The target was ribosomal-protein-alanine N-acetyltransferase from an unclassified member of the Armatimonadota, with the sequence: MKQITRVRIEPMALPDLPRVREIEGEAFAAPWPKDAYRAEIQDNQVACYLVARDDDGVAVGFAGMWVIFDEAHVTTIAVDRYRRGQRIGHRLVLALIEHALARGARWMTLEVRPSNGLAMAVYRKFGFREVALRKRYYSDNGEDAAVMWSGNLREPESQARLDAIRRDLDS

The starting binder was a nanobody, numbered sequentially along its chain: QVQLQESGGGLVQPGGSLRLSCAASGSPIGYYQVGWYRQPPGKQREWVATINPVGVTYYADSVKGRFAISRDNAKNTVYLQMNDLKPEDTAVYYCNAFRFDANSWGQGTQVTVSS

Predicted structure:
Amino acid sequence: MKQITRVRIEPMALPDLPRVREIEGEAFAAPWPKDAYRAEIQDNQVACYLVARDDDGVAVGFAGMWVIFDEAHVTTIAVDRYRRGQRIGHRLVLALIEHALARGARWMTLEVRPSNGLAMAVYRKFGFREVALRKRYYSDNGEDAAVMWSGNLREPESQARLDAIRRDLDS
Amino acid sequence: QVQLQESGGGLVQPGGSLRLSCAASGSPIGYYQVGWYRQPPGKQREWVATINPVGVTYYADSVKGRFAISRDNAKNTVYLQMNDLKPEDTAVYYCNAFRFDANSWGQGTQVTVSS
């Protein structure tokens, strides 16, 4: 039961921000400035921010991206530490891709710590592949970022992959 | 990791202009969202403007139409052009570079708008 939980992916709203900041503080060593999420959801017209809610309406994860022309650029993604292992991260990535496609995107890109093998494994399942490093990207420890790109999300191979993941998540 | 240094602050009369610079070292500034924030005397720090890695800009309502944020990747620098300055723009201005699990602040530059 608790290993697989039903979550709904919904647009991030101002009342979510305290909980988003709580999850962020647990997940990241260098959280964003306090007003950054508000500015993203209210003042950045290319941004798309989502929260995952459990059956009780509690936010248990969040993600965001910018969609510019045919590219979606993931800006953040995190899951409540006590809810990991329940594929909430998978549901957030799927929702980002679906929203990106609806906005005209063909490709998606993100940055991730090379030391975060769990996140990289999730991204690889969605067809992301590492294509570059960005040297000294992270300010807390100077770690490089791995830059990952999806394939063309509109091609049959990508759609079949997404369909298979969607079916697995719904079962 | 990216290090930031602001410059260009000073004393200016109402209606005047200033250009602030945020010079980066240690990493390309274009990797990050870069925001300008300001802290007026006796008040909390507040957001002013942001430019993201793909060049999209957005502004707080209080500065729209008067301020413009820009980036020069060759100089590894972000600018805040401030026009039609008002006494309420008086503050210490900070630049911030952030993205995912990265966050760096400059030390600030003072802007004083006074007749």

All structures and binding outcomes described here were predicted by computation, and none was measured.

The first mutant, R99G+F100I, had a large negative predicted effect. In the parent, R99 of the binder's CDR3 loop formed a salt bridge with target E111 and a hydrogen bond to the V74 backbone, while binder F100 lay against target V74, T75, T76 and E111. The mutant could not be placed reliably on the target.

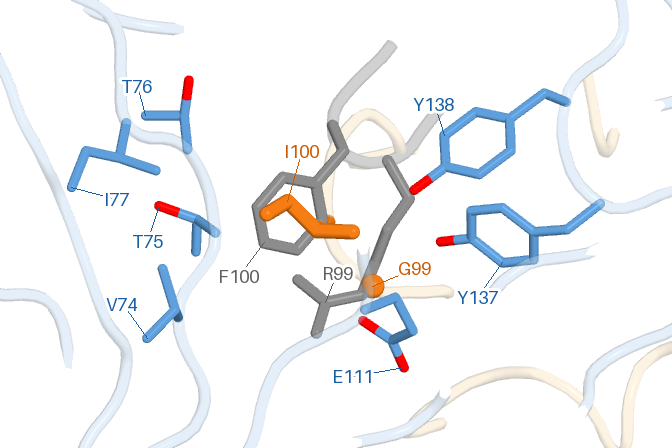
R99G+F100I near target V74, T75, T76 and E111, with old side chains gray, new ones orange and target residues blue. Each close-up shows one of several predicted models, with close polar atoms joined by dashes; the text follows the consensus of the predictions, so the two can differ.

Predicted affinity also decreased sharply for N52L+F100I. Binder N52, in CDR2, had rested against target W66, but the mutant gave no dependable complex in which to examine either change.

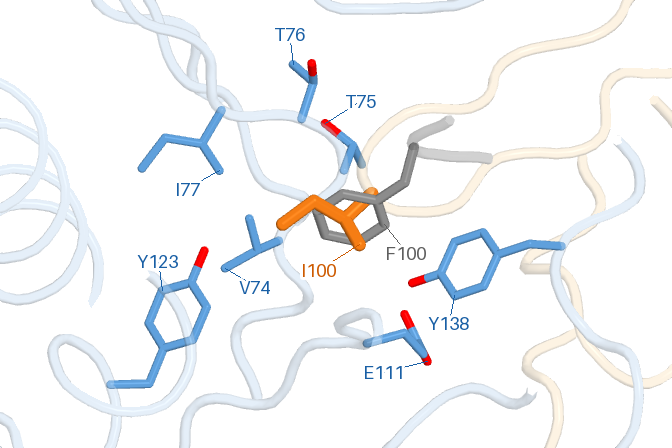
F100I beside target V74, T75, T76 and E111.

With F100I alone, predicted affinity increased greatly, and this mutant became the parent. Isoleucine exchanged the ring's broader contacts for packing against target F28 and T76, suggesting a better fit for a compact, branched side chain. By comparison, R99G and N52L each appeared damaging alongside I100.

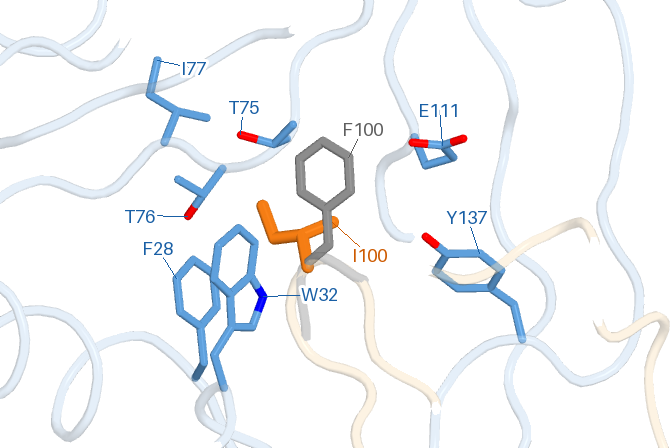
F100I among target F28, W32, T75 and T76.

The predicted effect of I100V was strongly negative. No reliable binding arrangement remained, perhaps because valine, one carbon shorter, could not fill the space by target F28 and T76.

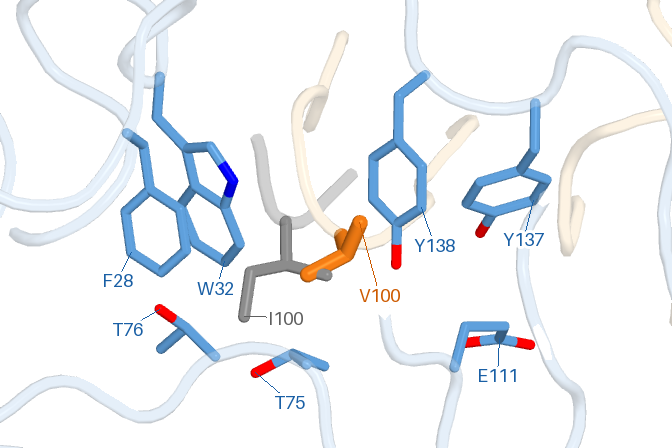
I100V near target F28, W32 and T76.

Y31W+N96W decreased predicted affinity substantially. Binder W31 retained the contacts with target R134 and Y137, and binder W96 reached beyond target P33 to W32 and A36. However, binder Y32 lost its hydrogen bond to the target Y137 backbone, so the added bulk may have disturbed neighboring interactions.

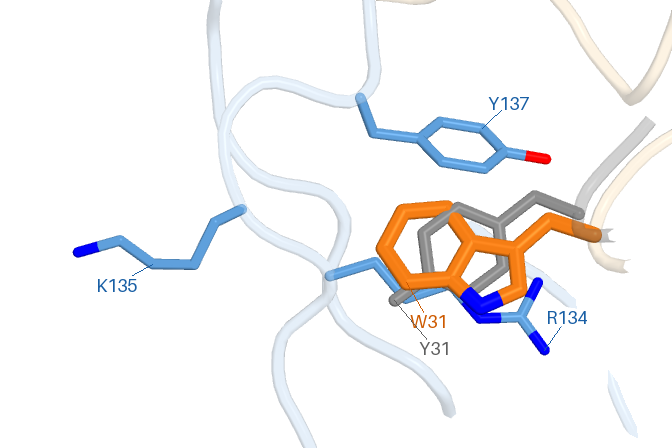
Y31W beside target R134, K135 and Y137.

N96I+F98Y had a large positive predicted effect, and both changes were carried forward. Binder position 96 still met target P33, and position 98 still met W32, P33 and A36. Elsewhere, binder Y37 gained a hydrogen bond to the target K34 backbone, and binder Q33 and A102 reached target W32 and Y138, respectively. The pair may have seated the binder more closely, although neither change was tested alone.

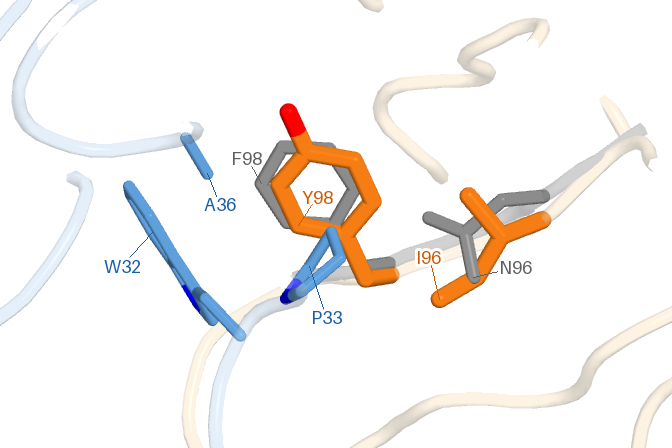
N96I+F98Y against target W32, P33 and A36.

For S104D, predicted affinity decreased steeply. Binder S104 had only grazed target S139, and the mutant's placement was uncertain, so the contacts did not explain the result.

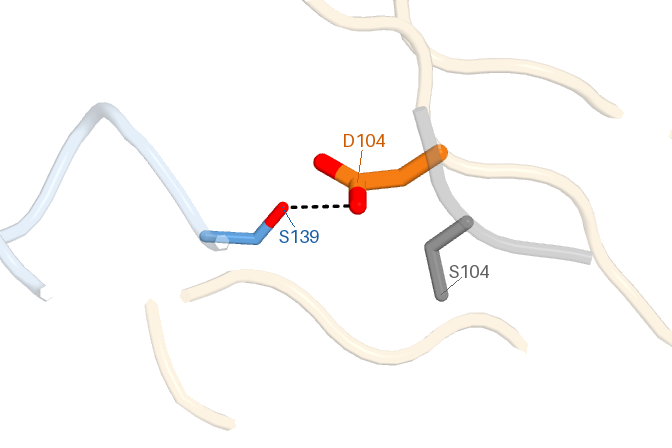
S104D next to target S139.

D101I likewise had a strongly negative predicted effect. The binder's aspartate had formed a salt bridge with target R113 and hydrogen bonds to the backbone of A29 and A30. Isoleucine could supply neither interaction, which probably explained why no credible complex emerged.

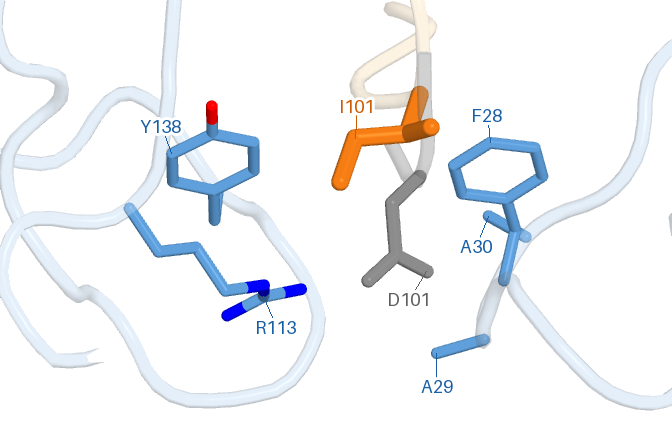
D101I among target F28, A29, A30, R113 and Y138.

Predicted affinity decreased with G26Q+I96M. The backbone hydrogen bond from binder G26 to target R136 disappeared, and glutamine found no stable partner. Binder M96 still touched target P33, but the parent's links from Y37 to target K34 and from A102 to target Y138 were lost. Either change could have been responsible.

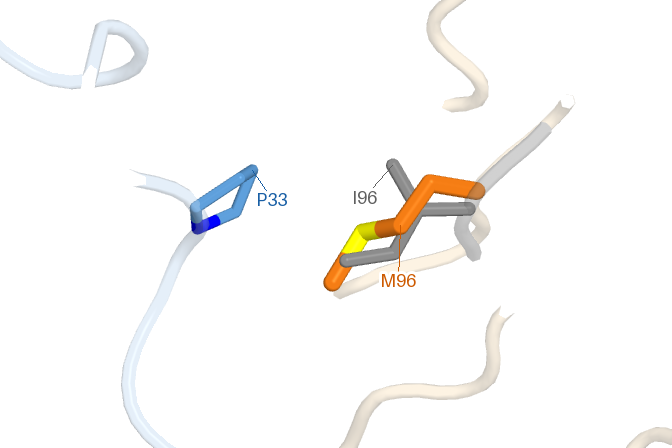
I96M beside target P33.

The predicted effect of Y58S was negative. The binder's tyrosine had covered target A39, D43 and N44 and hydrogen-bonded to E40, whereas serine bonded only to the D43 backbone. Binder Q33 also lost its hydrogen bond to target E40, suggesting that the ring supported the surrounding interface.

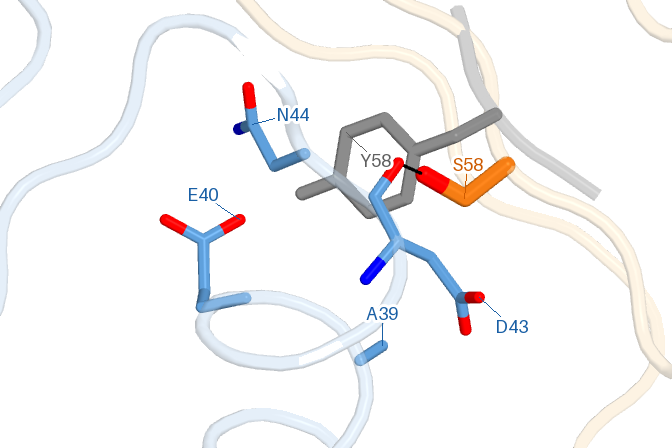
Y58S facing target A39, E40, D43 and N44.

P53T+Y59D produced a large decrease in predicted affinity. Binder P53 had leaned on target W66, whereas threonine merely brushed H73 and R134, and binder position 59 remained peripheral. The nanobody shifted, and despite new contacts, its Y32 and Q33 lost their hydrogen bonds to the target. Proline's rigidity may have helped shape CDR2, but the changes were not separated.

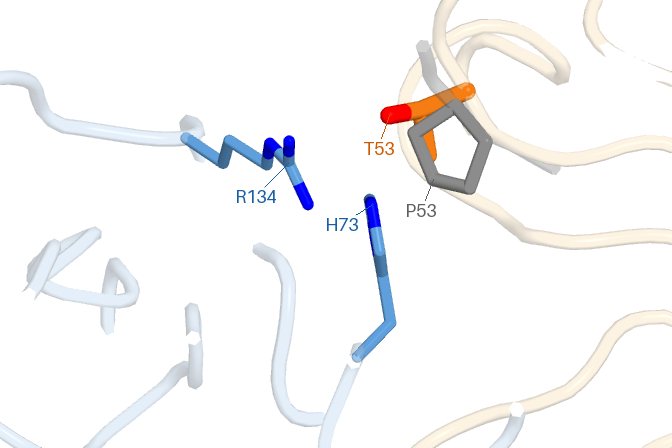
P53T near target H73 and R134, with the old binder superimposed on the new pose.

For Q33P+P53D, the predicted effect was strongly negative. Both original binder residues had contacted target W66, and Q33 had also hydrogen-bonded to target E40. The mutant had no well-defined binding mode, plausibly because proline removed that bond or aspartate brought charge against an aromatic surface.

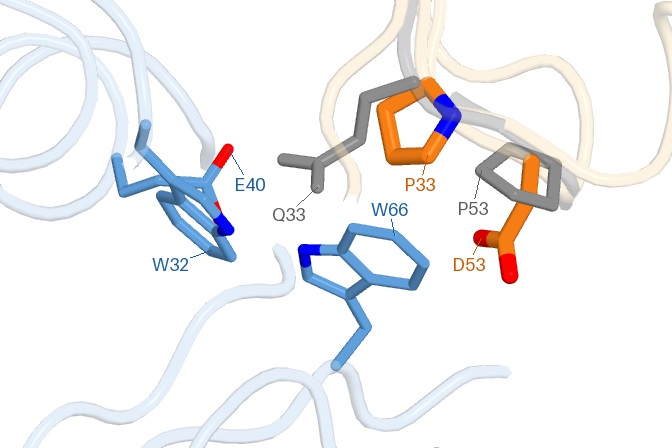
Q33P+P53D near target W32, E40 and W66, with the mutant superimposed on the parent's pose.

Predicted affinity decreased greatly with Y31D+Q33F. Binder D31 gained a salt bridge to target R134 but left Y137, while binder F33 added contact with target T75 but could not hydrogen-bond to E40. The new interactions apparently failed to compensate for those lost, which included the bond from binder Y32 to target Y137.

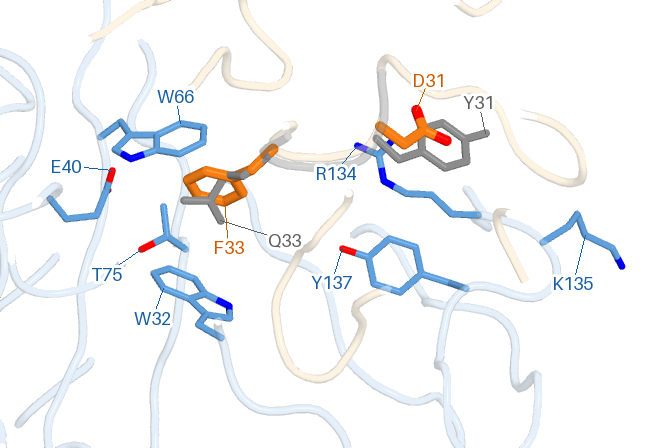
Y31D+Q33F among target W32, E40, W66, T75, R134 and Y137.

Y98H had a large negative predicted effect. The binder's tyrosine had lain against target W32, P33 and A36, a largely nonpolar patch that the smaller, more polar histidine may have covered poorly. No trustworthy complex was obtained to confirm this.

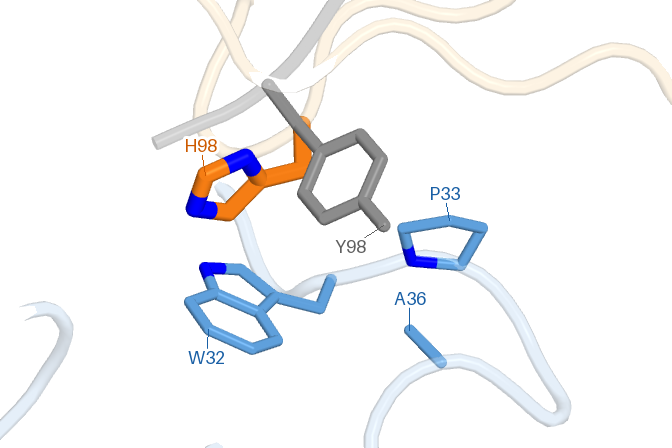
Y98H near target W32, P33 and A36, with the mutant overlaid on the parent's pose.

With Y58K, predicted affinity decreased sharply. Although target E40 and D43 offered nearby negative charge, the mutant could not be positioned with confidence. A flexible, positively charged side chain was apparently no substitute for tyrosine's ring and hydroxyl.

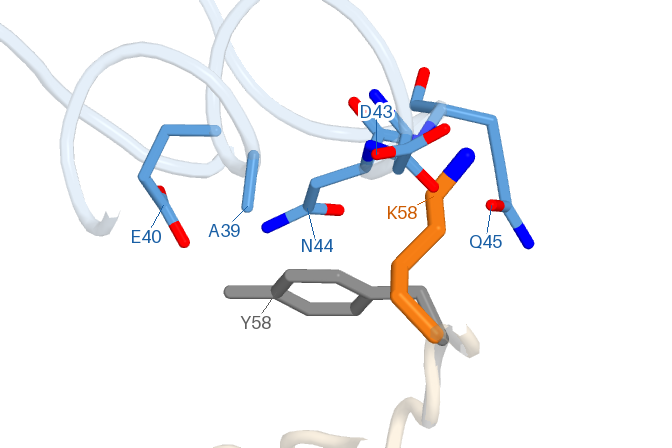
Y58K near target A39, E40, D43 and N44, with the mutant overlaid on the parent's pose.

The predicted effect of Y58V+R99G was strongly negative. The nanobody moved, and its V58 touched target N44 and W66 without bonding to E40. Binder G99 kept a backbone hydrogen bond to target W32 but lost the E111 salt bridge and the contacts with W66, V74 and Y137. Earlier mutants suggested that both changes contributed.

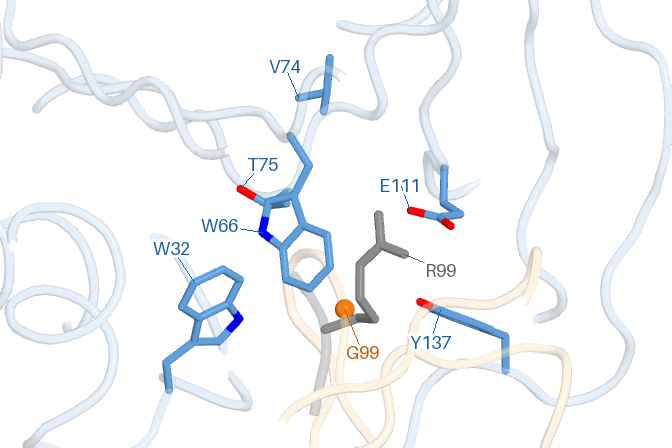
R99G among target W32, W66, V74, E111 and Y137.

Y58P decreased predicted affinity. Proline retained only the contact with target D43, and binder Q33 again lost its hydrogen bond to target E40. Like the other replacements at position 58, it lacked the hydroxyl-bearing ring that seemed to suit this helix.

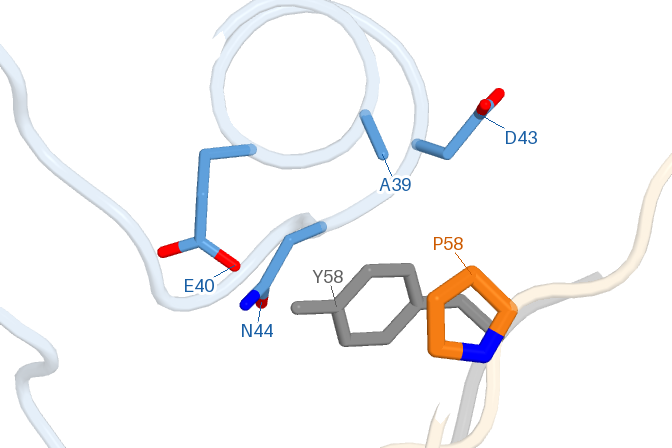
Y58P facing target A39, E40, D43 and N44.

The best design overall was N96I+F98Y+F100I, with a confidently modelled interface and a predicted affinity far above that of the starting nanobody: QVQLQESGGGLVQPGGSLRLSCAASGSPIGYYQVGWYRQPPGKQREWVATINPVGVTYYADSVKGRFAISRDNAKNTVYLQMNDLKPEDTAVYYCIAYRIDANSWGQGTQVTVSS

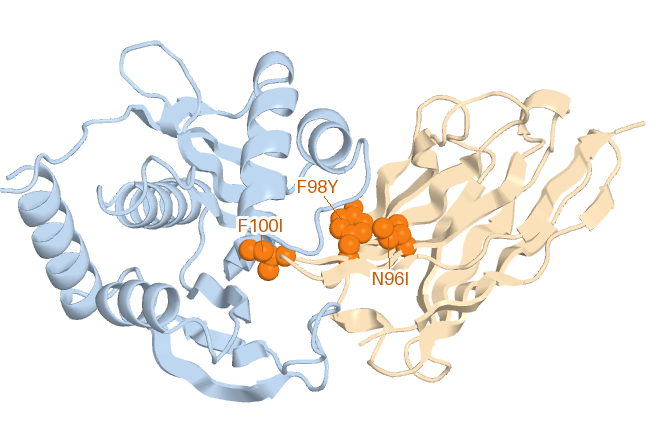
The final complex, with the target pale blue, the binder pale orange and the side chains changed by N96I+F98Y+F100I as orange spheres.

Taken together, the predictions favored a CDR3 that combined closely fitted nonpolar side chains with paired charges. At binder position 100, against target F28 and T76, isoleucine was preferred to both phenylalanine and valine. Binder I96 and Y98 together suited the patch around target P33, while binder R99 and D101 complemented target E111 and R113, respectively. Outside CDR3, the predictions favored binder Y58 on the helix bearing target E40, and asparagine over leucine at binder position 52, beside target W66. Support for retaining binder G26, Y31, Q33 and P53 was less direct, since each was changed only in combination.

The changes to avoid, on these predictions, were those that removed the charges at binder positions 99 and 101, replaced tyrosine at 58, put histidine at 98 or introduced aspartate at 104. Extra bulk or a new salt bridge brought no predicted benefit in mutants that also gave up existing hydrogen bonds to target E40 or the Y137 backbone.